# Side-chain swaps in a minibinder against a Sporosarcina cell-wall binding lipoprotein

The target is a cell-wall binding lipoprotein from Sporosarcina.

Target sequence: MKKVLCVLFVFLLLTSCSRESEVTQQFTDLLVAVNEKEKQGNNFGRKLFEKEQKEQALFIETMELSQQQYQEVKRRVVAMKKSAHERALLLEKEESALRESKRAIDQMSEWVKQADVTNQLDEVVEEHDERSEIHEAFIMQYKKLLDSQAQLYTQLEDQSIREHELQKHVNVVNELIASCQRLLSEFNDATKEVNRLTARALKSLEQQ

Starting binder sequence: EKSKRELLREQFEAAVAEYEEKQAAATKEAEELAAEEDEEDAPLKLPMRPGFGFAAGLPSELLSGFFSEDD

Modelled complex:
């Protein structure tokens, strides 16, 4: 009786230590799955940044022309519209990667609820959800920017366009640009917070 | 006294300089984020999204040059 109870007690202790190692490994595996999808999306974001810089340079070049330089304006309008179309395709890929990341986050969320180890794991999931919402908002504003820029570029080659009408549309585009810049800054701040909370949660699991 | 065209050119040049400064800041931020993304040392670290390549826009008043016939 006592020897069997002592063996069962020692076995329970060994099982508990093995379970904590399994918890850390499982959480790590779920984090890696999320990060793999996020890295794919980030690659499309890098390509978007490069196209944005080049397209803005084309716009500045166009503003140095006059309407009388019609063929030079048209060439730049064609190039800017092509670039905007390529950006739309890249944004679709970024949005698709976000959907895949959200599915991985949902799997992590379900496991964290079932494991019920520490509130610090819940905090990681909650910040991931907030970060994804900001990313969705950025993508939605970016689509509006793409539509508004395409209309703006068409107006540049319209020789009947009035200065006031073009000026009004430039102001609309500038507001969308500012909105996208703000959302991207908020997204990157949320990224820093996710990384901070994740490091803290992993340290907490190690100390257990 | 400065002609209307000279004033518009000066305003344009000032706006472009301000834009270039913001663009350089965005490029520097993107370079700093890329350096932090030496993530082989931290495989669980989420990457920062590269900066936004459209700076705050040019003043719409610069369009007057586009509609101007003056050289």
């Amino acid at each position: 009786m006592k020897k069997v109870l002592c063996v069962l007690f020692v076995f329970l202790l060994l099982t508990s230590c093995s379970r904590e190692s399994e918890v850390t490994q499982q959480f790590t595996d779920l984090l890696v799955a999320v990060n793999e999808k996020e890295k794919q999306g980030n690659n499309f974001g890098r390509k978007l940044f490069e196209k944005e810089q080049k397209e803005q340079a084309l716009f500045i070049e166009t503003m140095e022309l006059s309407q009388q330089q019609y063929q030079e304006v048209k060439r730049r309008v064609v190039a800017m519209k092509k670039s905007a179309h390529e950006r739309a395709l890249l944004l679709e890929k970024e949005e698709s990667a976000l959907r895949e990341s959200k599915r991985a986050i949902d799997q992590m969320s379900e496991w964290v609820k079932q494991a019920d180890v520490t509130n610090q794991l819940d905090e990681v999931v909650e910040e991931h959800d907030e970060r994804s919402e900001i990313h969705e908002a950025f993508i939605m504003q970016y689509k509006k920017l793409l539509d508004s820029q395409a209309q703006l570029y068409t107006q540049l080659e319209d020789q009947s366009i009035r200065e006031h009408e073009l000026q009004k549309h430039v102001n609309v585009v500038n507001e969308l640009i500012a909105s996208c810049q703000r959302l991207l800054s908020e997204f990157n701040d949320a990224t820093k917070e996710v990384n901070r909370l994740t490091a803290r949660a992993l340290k907490s699991l190690e100390q257990q | 006294e400065k002609s209307k065209r000279e004033l518009l050119r000066e305003q344009f040049e000032a706006a472009v300089a301000e834009y270039e400064e913001k663009q350089a800041a965005a490029t520097k931020e993107a370079e700093e984020l890329a350096a932090e993304e030496d993530e082989e040392d931290a495989p669980l670290k989420l990457p920062m999204r590269p900066g936004f390549g459209f700076a705050a826009g040019l003043p719409s008043e610069l369009l007057s040059g586009f509609f101007s016939e003056d050289d």

All structures and outcomes described here are computed predictions, and none has been checked by experiment.

## 1. F12→Y/P47→Y

With F12→Y/P47→Y, the binder ranks about level with the starting design, which remains the incumbent. In the binder's first helix, the added hydroxyl lets residue 12 hydrogen-bond to target E64, while its contact with target I60 is lost. In the binder's long loop, proline rests against target K39 and N42, whereas the larger tyrosine only grazes them.

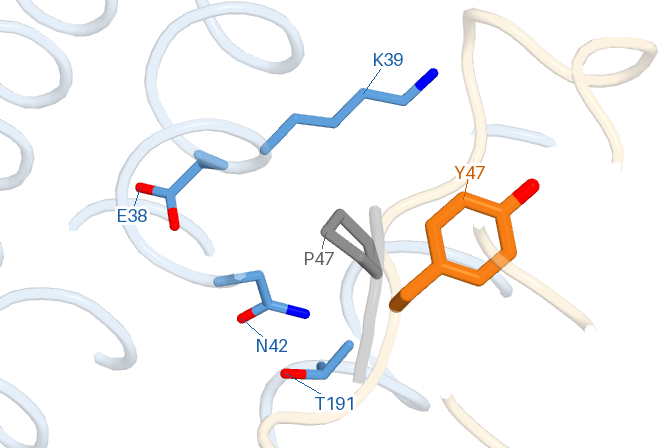
P47→Y, with the old side chain in gray, the new one in orange, and target E38, K39, N42 and T191 in blue. Here and below, any dashes link polar atoms that lie close in one sampled model; some don't hold up in repeat predictions, and the text doesn't count them.

## 2. S60→F/S64→R

The swaps S60→F/S64→R, both in the second helix, leave the prediction essentially unchanged and are not kept. Phenylalanine still lies against target Q167 but cannot make serine's hydrogen bond. Arginine replaces hydrogen bonding to target E163 with a salt bridge, a charge match that brings no net gain in this pairing.

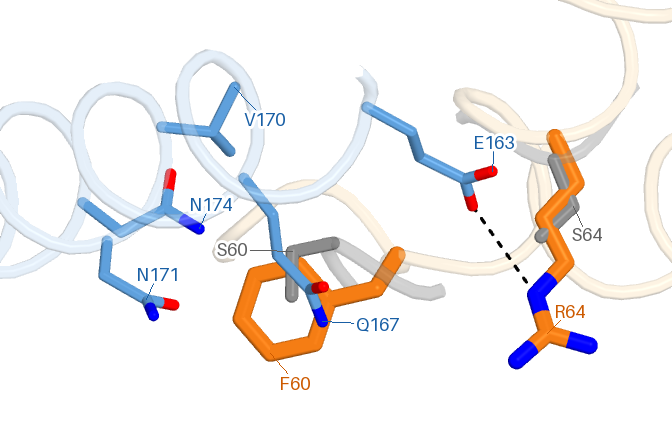
S60→F/S64→R beside target E163, Q167, V170, N171 and N174.

## 3. G53→A

The loop swap G53→A has a neutral predicted effect, so glycine stays. Alanine preserves the backbone hydrogen bond to target E52 and adds packing against target F49, E52 and Q53. Losses nearby, including the contact of binder P50 with target F49, may offset what the methyl group adds.

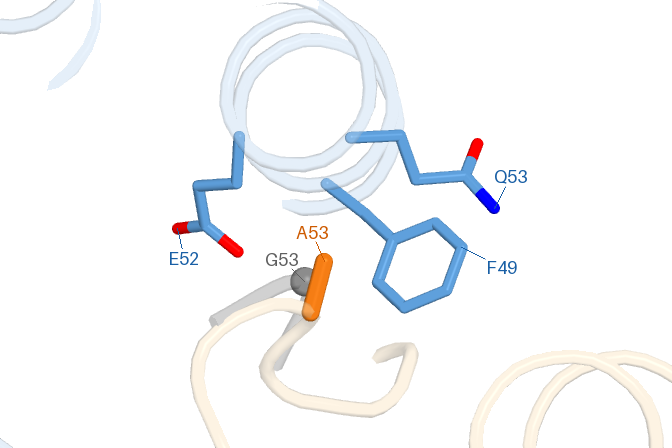
G53→A with target F49, E52 and Q53.

## 4. F12→R/S64→R

F12→R/S64→R comes out ahead in the prediction and becomes the incumbent. Binder residue 12 gives up hydrophobic contact with target I60 for a salt bridge to target E64, while binder R64 only brushes target E163. Binder L58 also settles against target V170 and V173. The new salt bridge is a plausible contributor, but neither swap is tested alone.

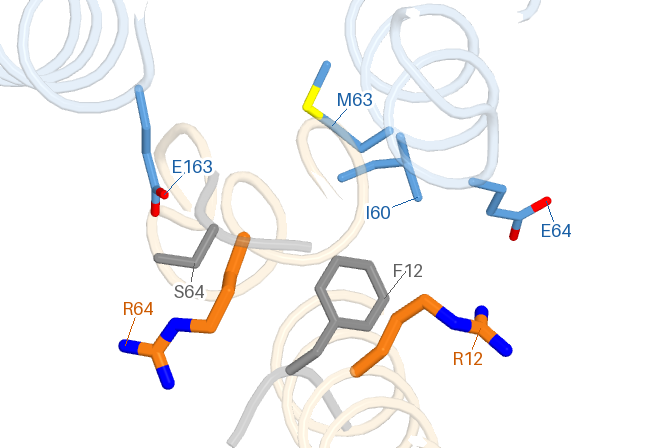
F12→R/S64→R near target I60, M63, E64 and E163.

## 5. V16→F/L46→Q

V16→F/L46→Q ranks alongside the incumbent and is set aside. On the first helix, phenylalanine reaches target I60, which valine scarcely meets. In the loop, glutamine retains leucine's contacts with target N35, E38, R131 and V194, adds H128, and keeps the backbone hydrogen bond to N195. These largely polar surroundings may explain why an amide is tolerated.

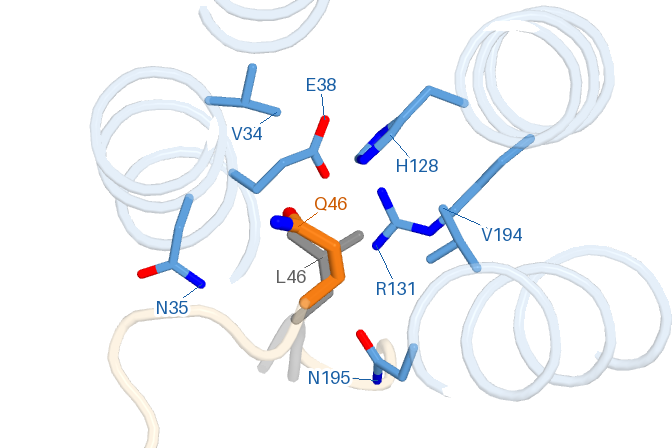
L46→Q among target N35, E38, H128, R131, V194 and N195.

## 6. Y19→E/F52→D

The modelled interaction is about as strong with Y19→E/F52→D, and the incumbent stands. Glutamate on the first helix adds a hydrogen bond to target Q56. In the loop, phenylalanine occupies a pocket lined by target E52, Y142, L145, I177, C180 and Q181, of which the short, charged aspartate retains only Q181. New hydrogen bonds elsewhere may compensate, but the contacts do not readily explain the tie.

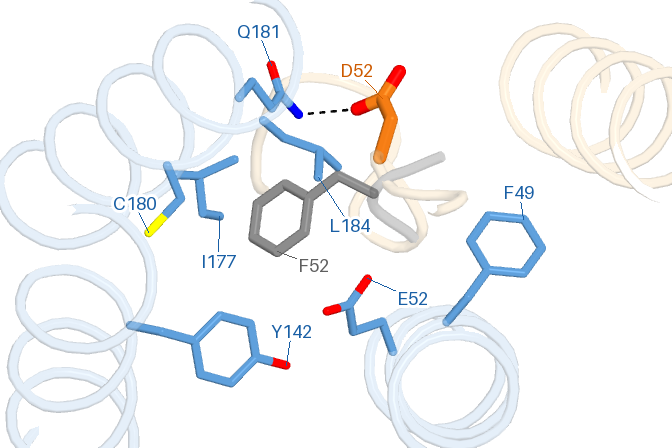
F52→D with target E52, Y142, I177, C180, Q181 and L184.

## 7. L46→T/M48→Y

L46→T/M48→Y makes no appreciable difference to the ranking, and neither loop swap is retained. Threonine hydrogen-bonds to target N35 and sits against target H128 and T191, giving up leucine's packing but preserving the backbone bond to target N195. Tyrosine covers the same target residues as methionine, N188, T191 and K192, so its ring finds no new partner.

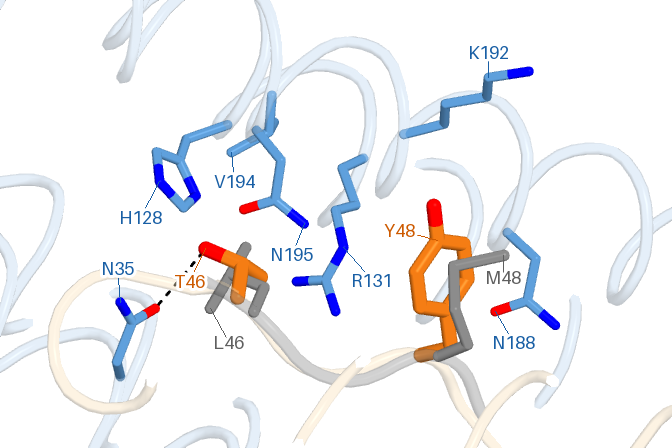
L46→T/M48→Y beside target N35, H128, R131, N188, K192 and N195.

## 8. F54→Y

F54→Y comes out even in the prediction, leaving phenylalanine in the loop. The tyrosine ring stays against target E52, Q56, R87 and I177 and gains hydrogen bonds to target R87 and Q149, but loses packing with E55 and Q149. The cost of stripping water from the hydroxyl may cancel the benefit of those bonds.

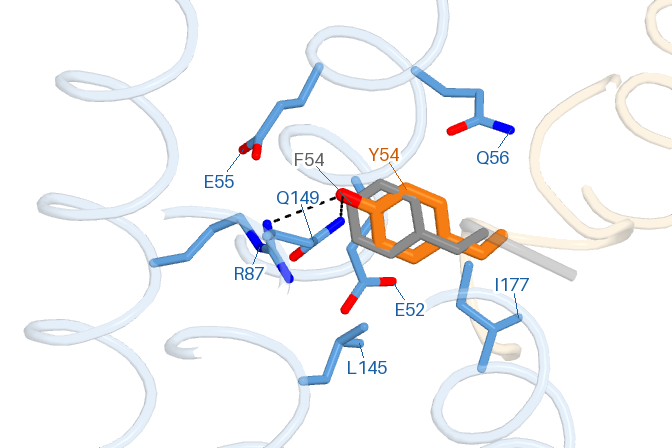
F54→Y among target E52, E55, Q56, R87, L145, Q149 and I177.

## 9. L46→T/P50→F

The loop variant L46→T/P50→F is predicted to bind about as tightly as the incumbent and does not replace it. Threonine again hydrogen-bonds to target N35. Phenylalanine takes over proline's contacts with target R46 and F49 and extends to G45, suggesting that this patch accepts either ring.

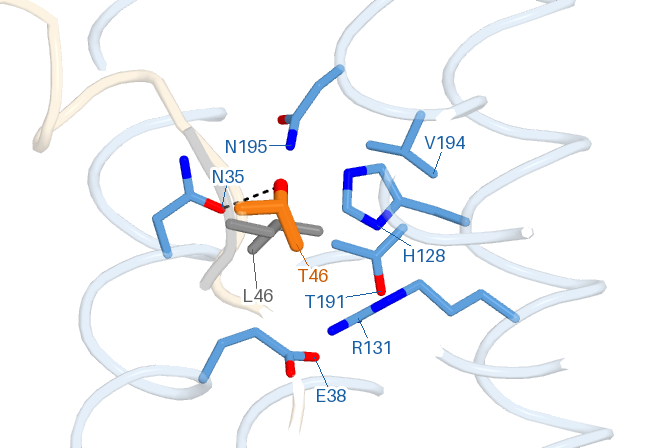
L46→T with target N35, E38, H128, R131, T191, V194 and N195.

## 10. M48→P/S68→A

The ranking hardly moves with M48→P/S68→A, and the incumbent is unchanged. Proline loses methionine's close contact with target N188, T191 and K192. Near the binder's C-terminus, residue 68 only skims target S66 and Q68 as either serine or alanine. Neither original side chain appears essential.

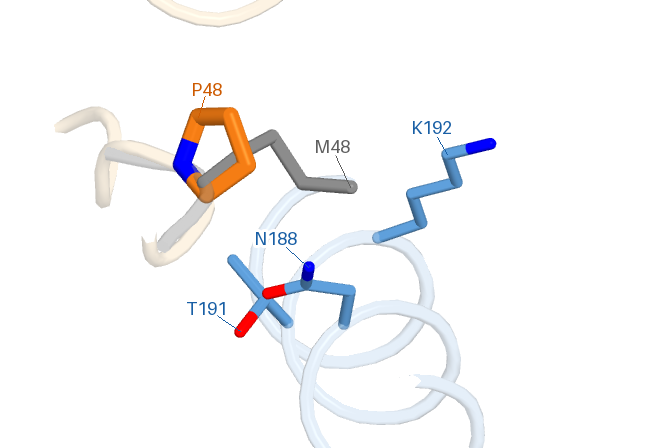
M48→P beside target N188, T191 and K192.

## 11. F52→L/L58→I

F52→L/L58→I is predicted to bind more tightly, and both loop swaps enter the incumbent. Binder L52 loses target L145 but reaches target F138 and L184, and its backbone hydrogen-bonds to target Q181. Binder I58 keeps target F59 and V170 and the backbone bond to N174, while releasing Q56 and V173. These aliphatic shapes may fit their hydrophobic surroundings better, although their contributions cannot be separated.

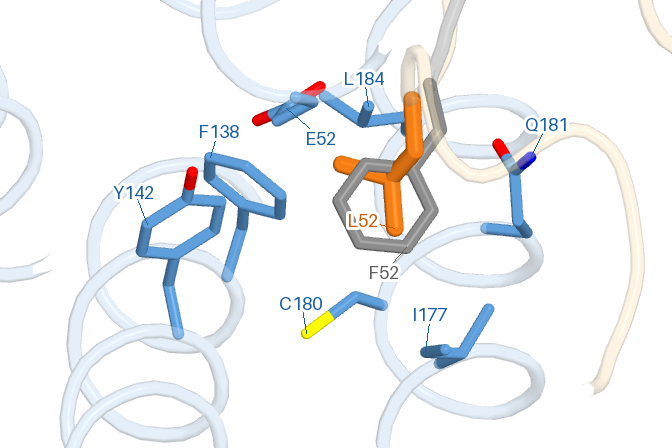
F52→L among target E52, F138, Y142, I177, C180, Q181 and L184.

## 12. L62→F/L63→K

L62→F/L63→K ranks lower, so the second helix keeps both leucines. Phenylalanine adds target I60 to an existing contact with target M63. Lysine hydrogen-bonds to target Q167 but loses target V170, and it brings a charge close to the nonpolar target residues M63 and L166. That mismatch is a likely cause, though this step does not isolate it.

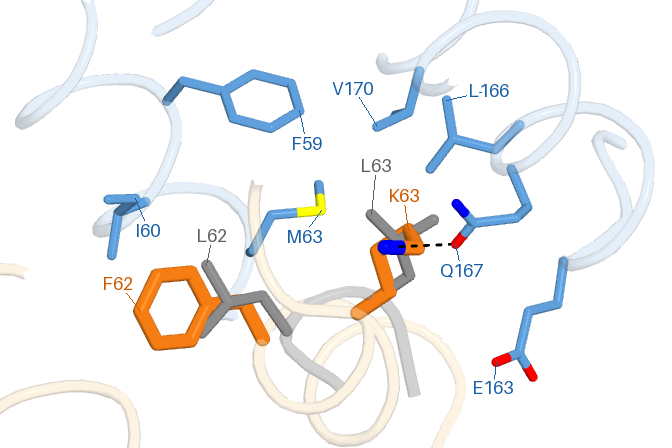
L62→F/L63→K near target I60, M63, L166, Q167 and V170.

## 13. I58→H

With I58→H, the modelled interaction gets weaker, and isoleucine stays. Histidine retains target F59 and the backbone bond to target N174, exchanges V170 for V173, and gains a hydrogen bond to target Q149. A flat, polar ring probably fits this mostly hydrophobic site less well than a branched side chain, despite the extra bond.

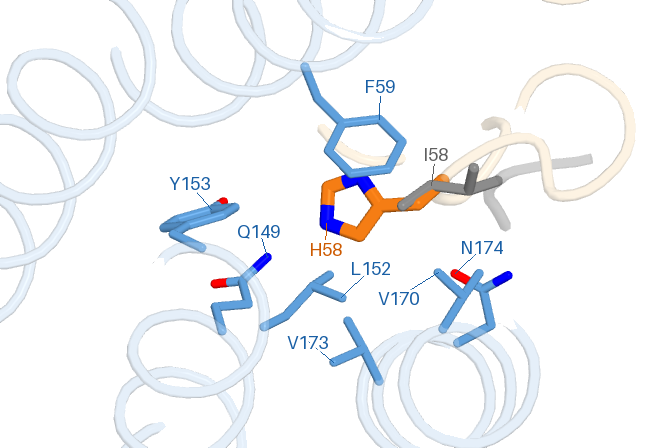
I58→H with target F59, Q149, L152, V170, V173 and N174.

## 14. R12→F/L44→G

The predicted effect of R12→F/L44→G is positive, making it the new incumbent. By this stage binder R12 has no salt bridge and only grazes target M63 and E64, whereas the restored phenylalanine lies against both. Glycine removes the loop side chain that touches target T28, and binder P43 takes over that contact. Better packing on the helix, a more flexible loop, or both could account for the gain.

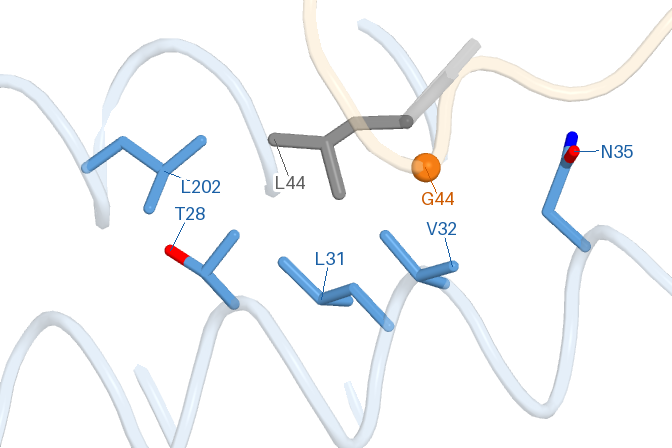
L44→G beside target T28, L31, V32, N35 and L202.

## 15. G65→F

G65→F ranks higher and is carried forward. Glycine in the second helix makes only glancing contact with target M63 and L65, while phenylalanine rests against target E64. Binder R9 also gains a salt bridge to that glutamate, although binder L63 loses target F59 and M63. The gain belongs to this swap alone and may reflect the new contacts, a steadier helix without glycine, or both.

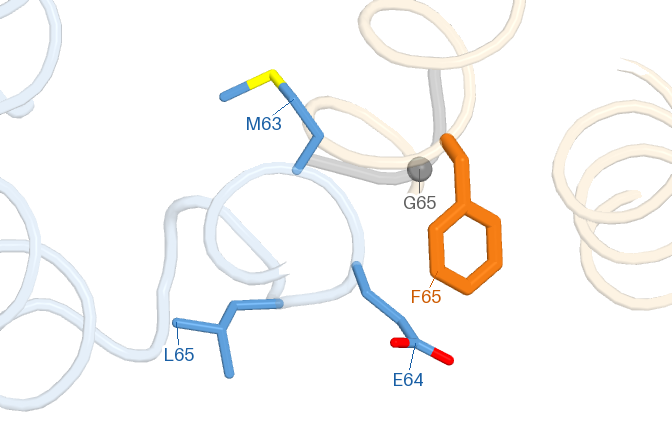
G65→F with target M63, E64 and L65.

## 16. G51→T

The prediction is indifferent to G51→T, and the loop keeps its glycine. Both residues lie at the edge of contact with target F49, E52 and L184. Threonine also approaches target Q181 but forms no hydrogen bond, so its side chain seems to have little to engage.

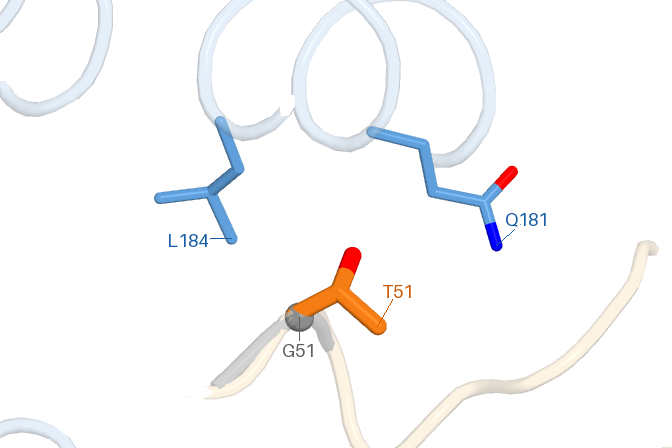
G51→T near target Q181 and L184.

## 17. I58→T/L62→F

I58→T/L62→F ranks about the same as the incumbent and is not adopted. Threonine, β-branched like isoleucine, preserves the contacts with target F59, V170 and N174, suggesting that shape matters more here than strict hydrophobicity. Binder F62 again adds target I60. Its tolerance in this pair points toward lysine as the liability in step 12.

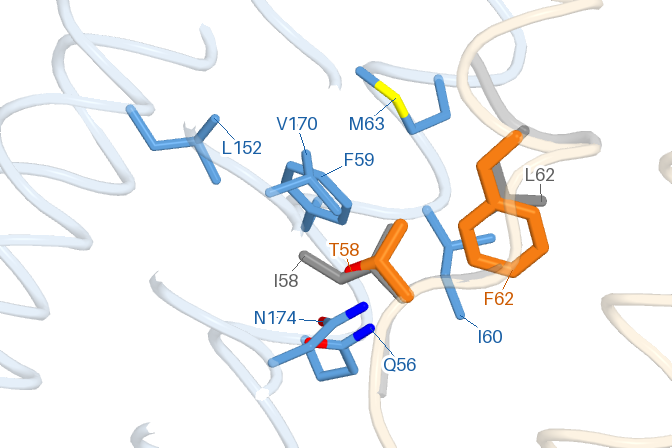
I58→T/L62→F among target F59, I60, M63, V170 and N174.

## The resulting design

The best design is the incumbent from step 15, which ranks far higher than the start and has a confidently predicted interface. It carries L44→G/F52→L/L58→I/S64→R/G65→F, with residue 12 back to its original phenylalanine.

Final binder sequence: EKSKRELLREQFEAAVAEYEEKQAAATKEAEELAAEEDEEDAPGKLPMRPGLGFAAGIPSELLRFFFSEDD

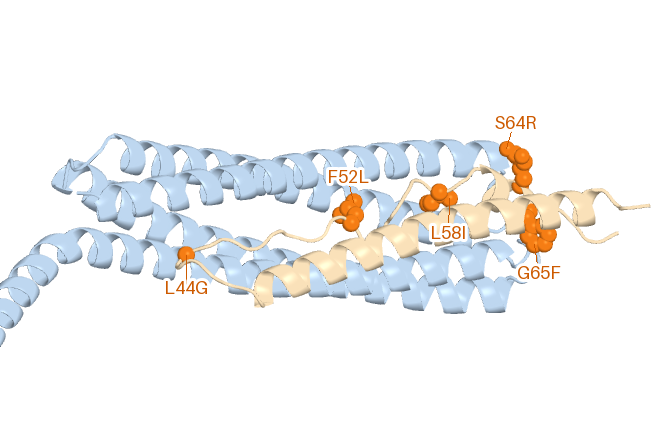
The whole final complex, with the target in pale blue, the binder in pale orange, and side chains that differ from the start as orange spheres.

## What the target wants from a binder

The predictions favor a long loop laid along the target's helices, held by backbone hydrogen bonds and anchored by well-fitted side chains. Binder residue 52 is favored as leucine, near target F138, Y142 and L184, together with isoleucine at 58, against target F59 and V170. Residue 54 accepts either phenylalanine or tyrosine. Binder R49 forms a salt bridge with target E94 and appears to be another anchor, although it is never varied.

On the second helix, the favored side chains are hydrophobic: binder L63 against target L166 and V170, and binder F65 against target E64, which also pairs with binder R9 from the first helix. Binder F66 and F67 cover the target surface around Q67, V73 and I161, though no swap tests them. Phenylalanine at binder position 12 and glycine at 44 are favored as a pair.

The predictions argue against histidine at binder position 58 and probably lysine at 63. The swaps tried at 46, 47, 48, 50, 51 and 53 bring no gain, and an added hydrogen bond or a larger ring does not by itself ensure tighter predicted binding.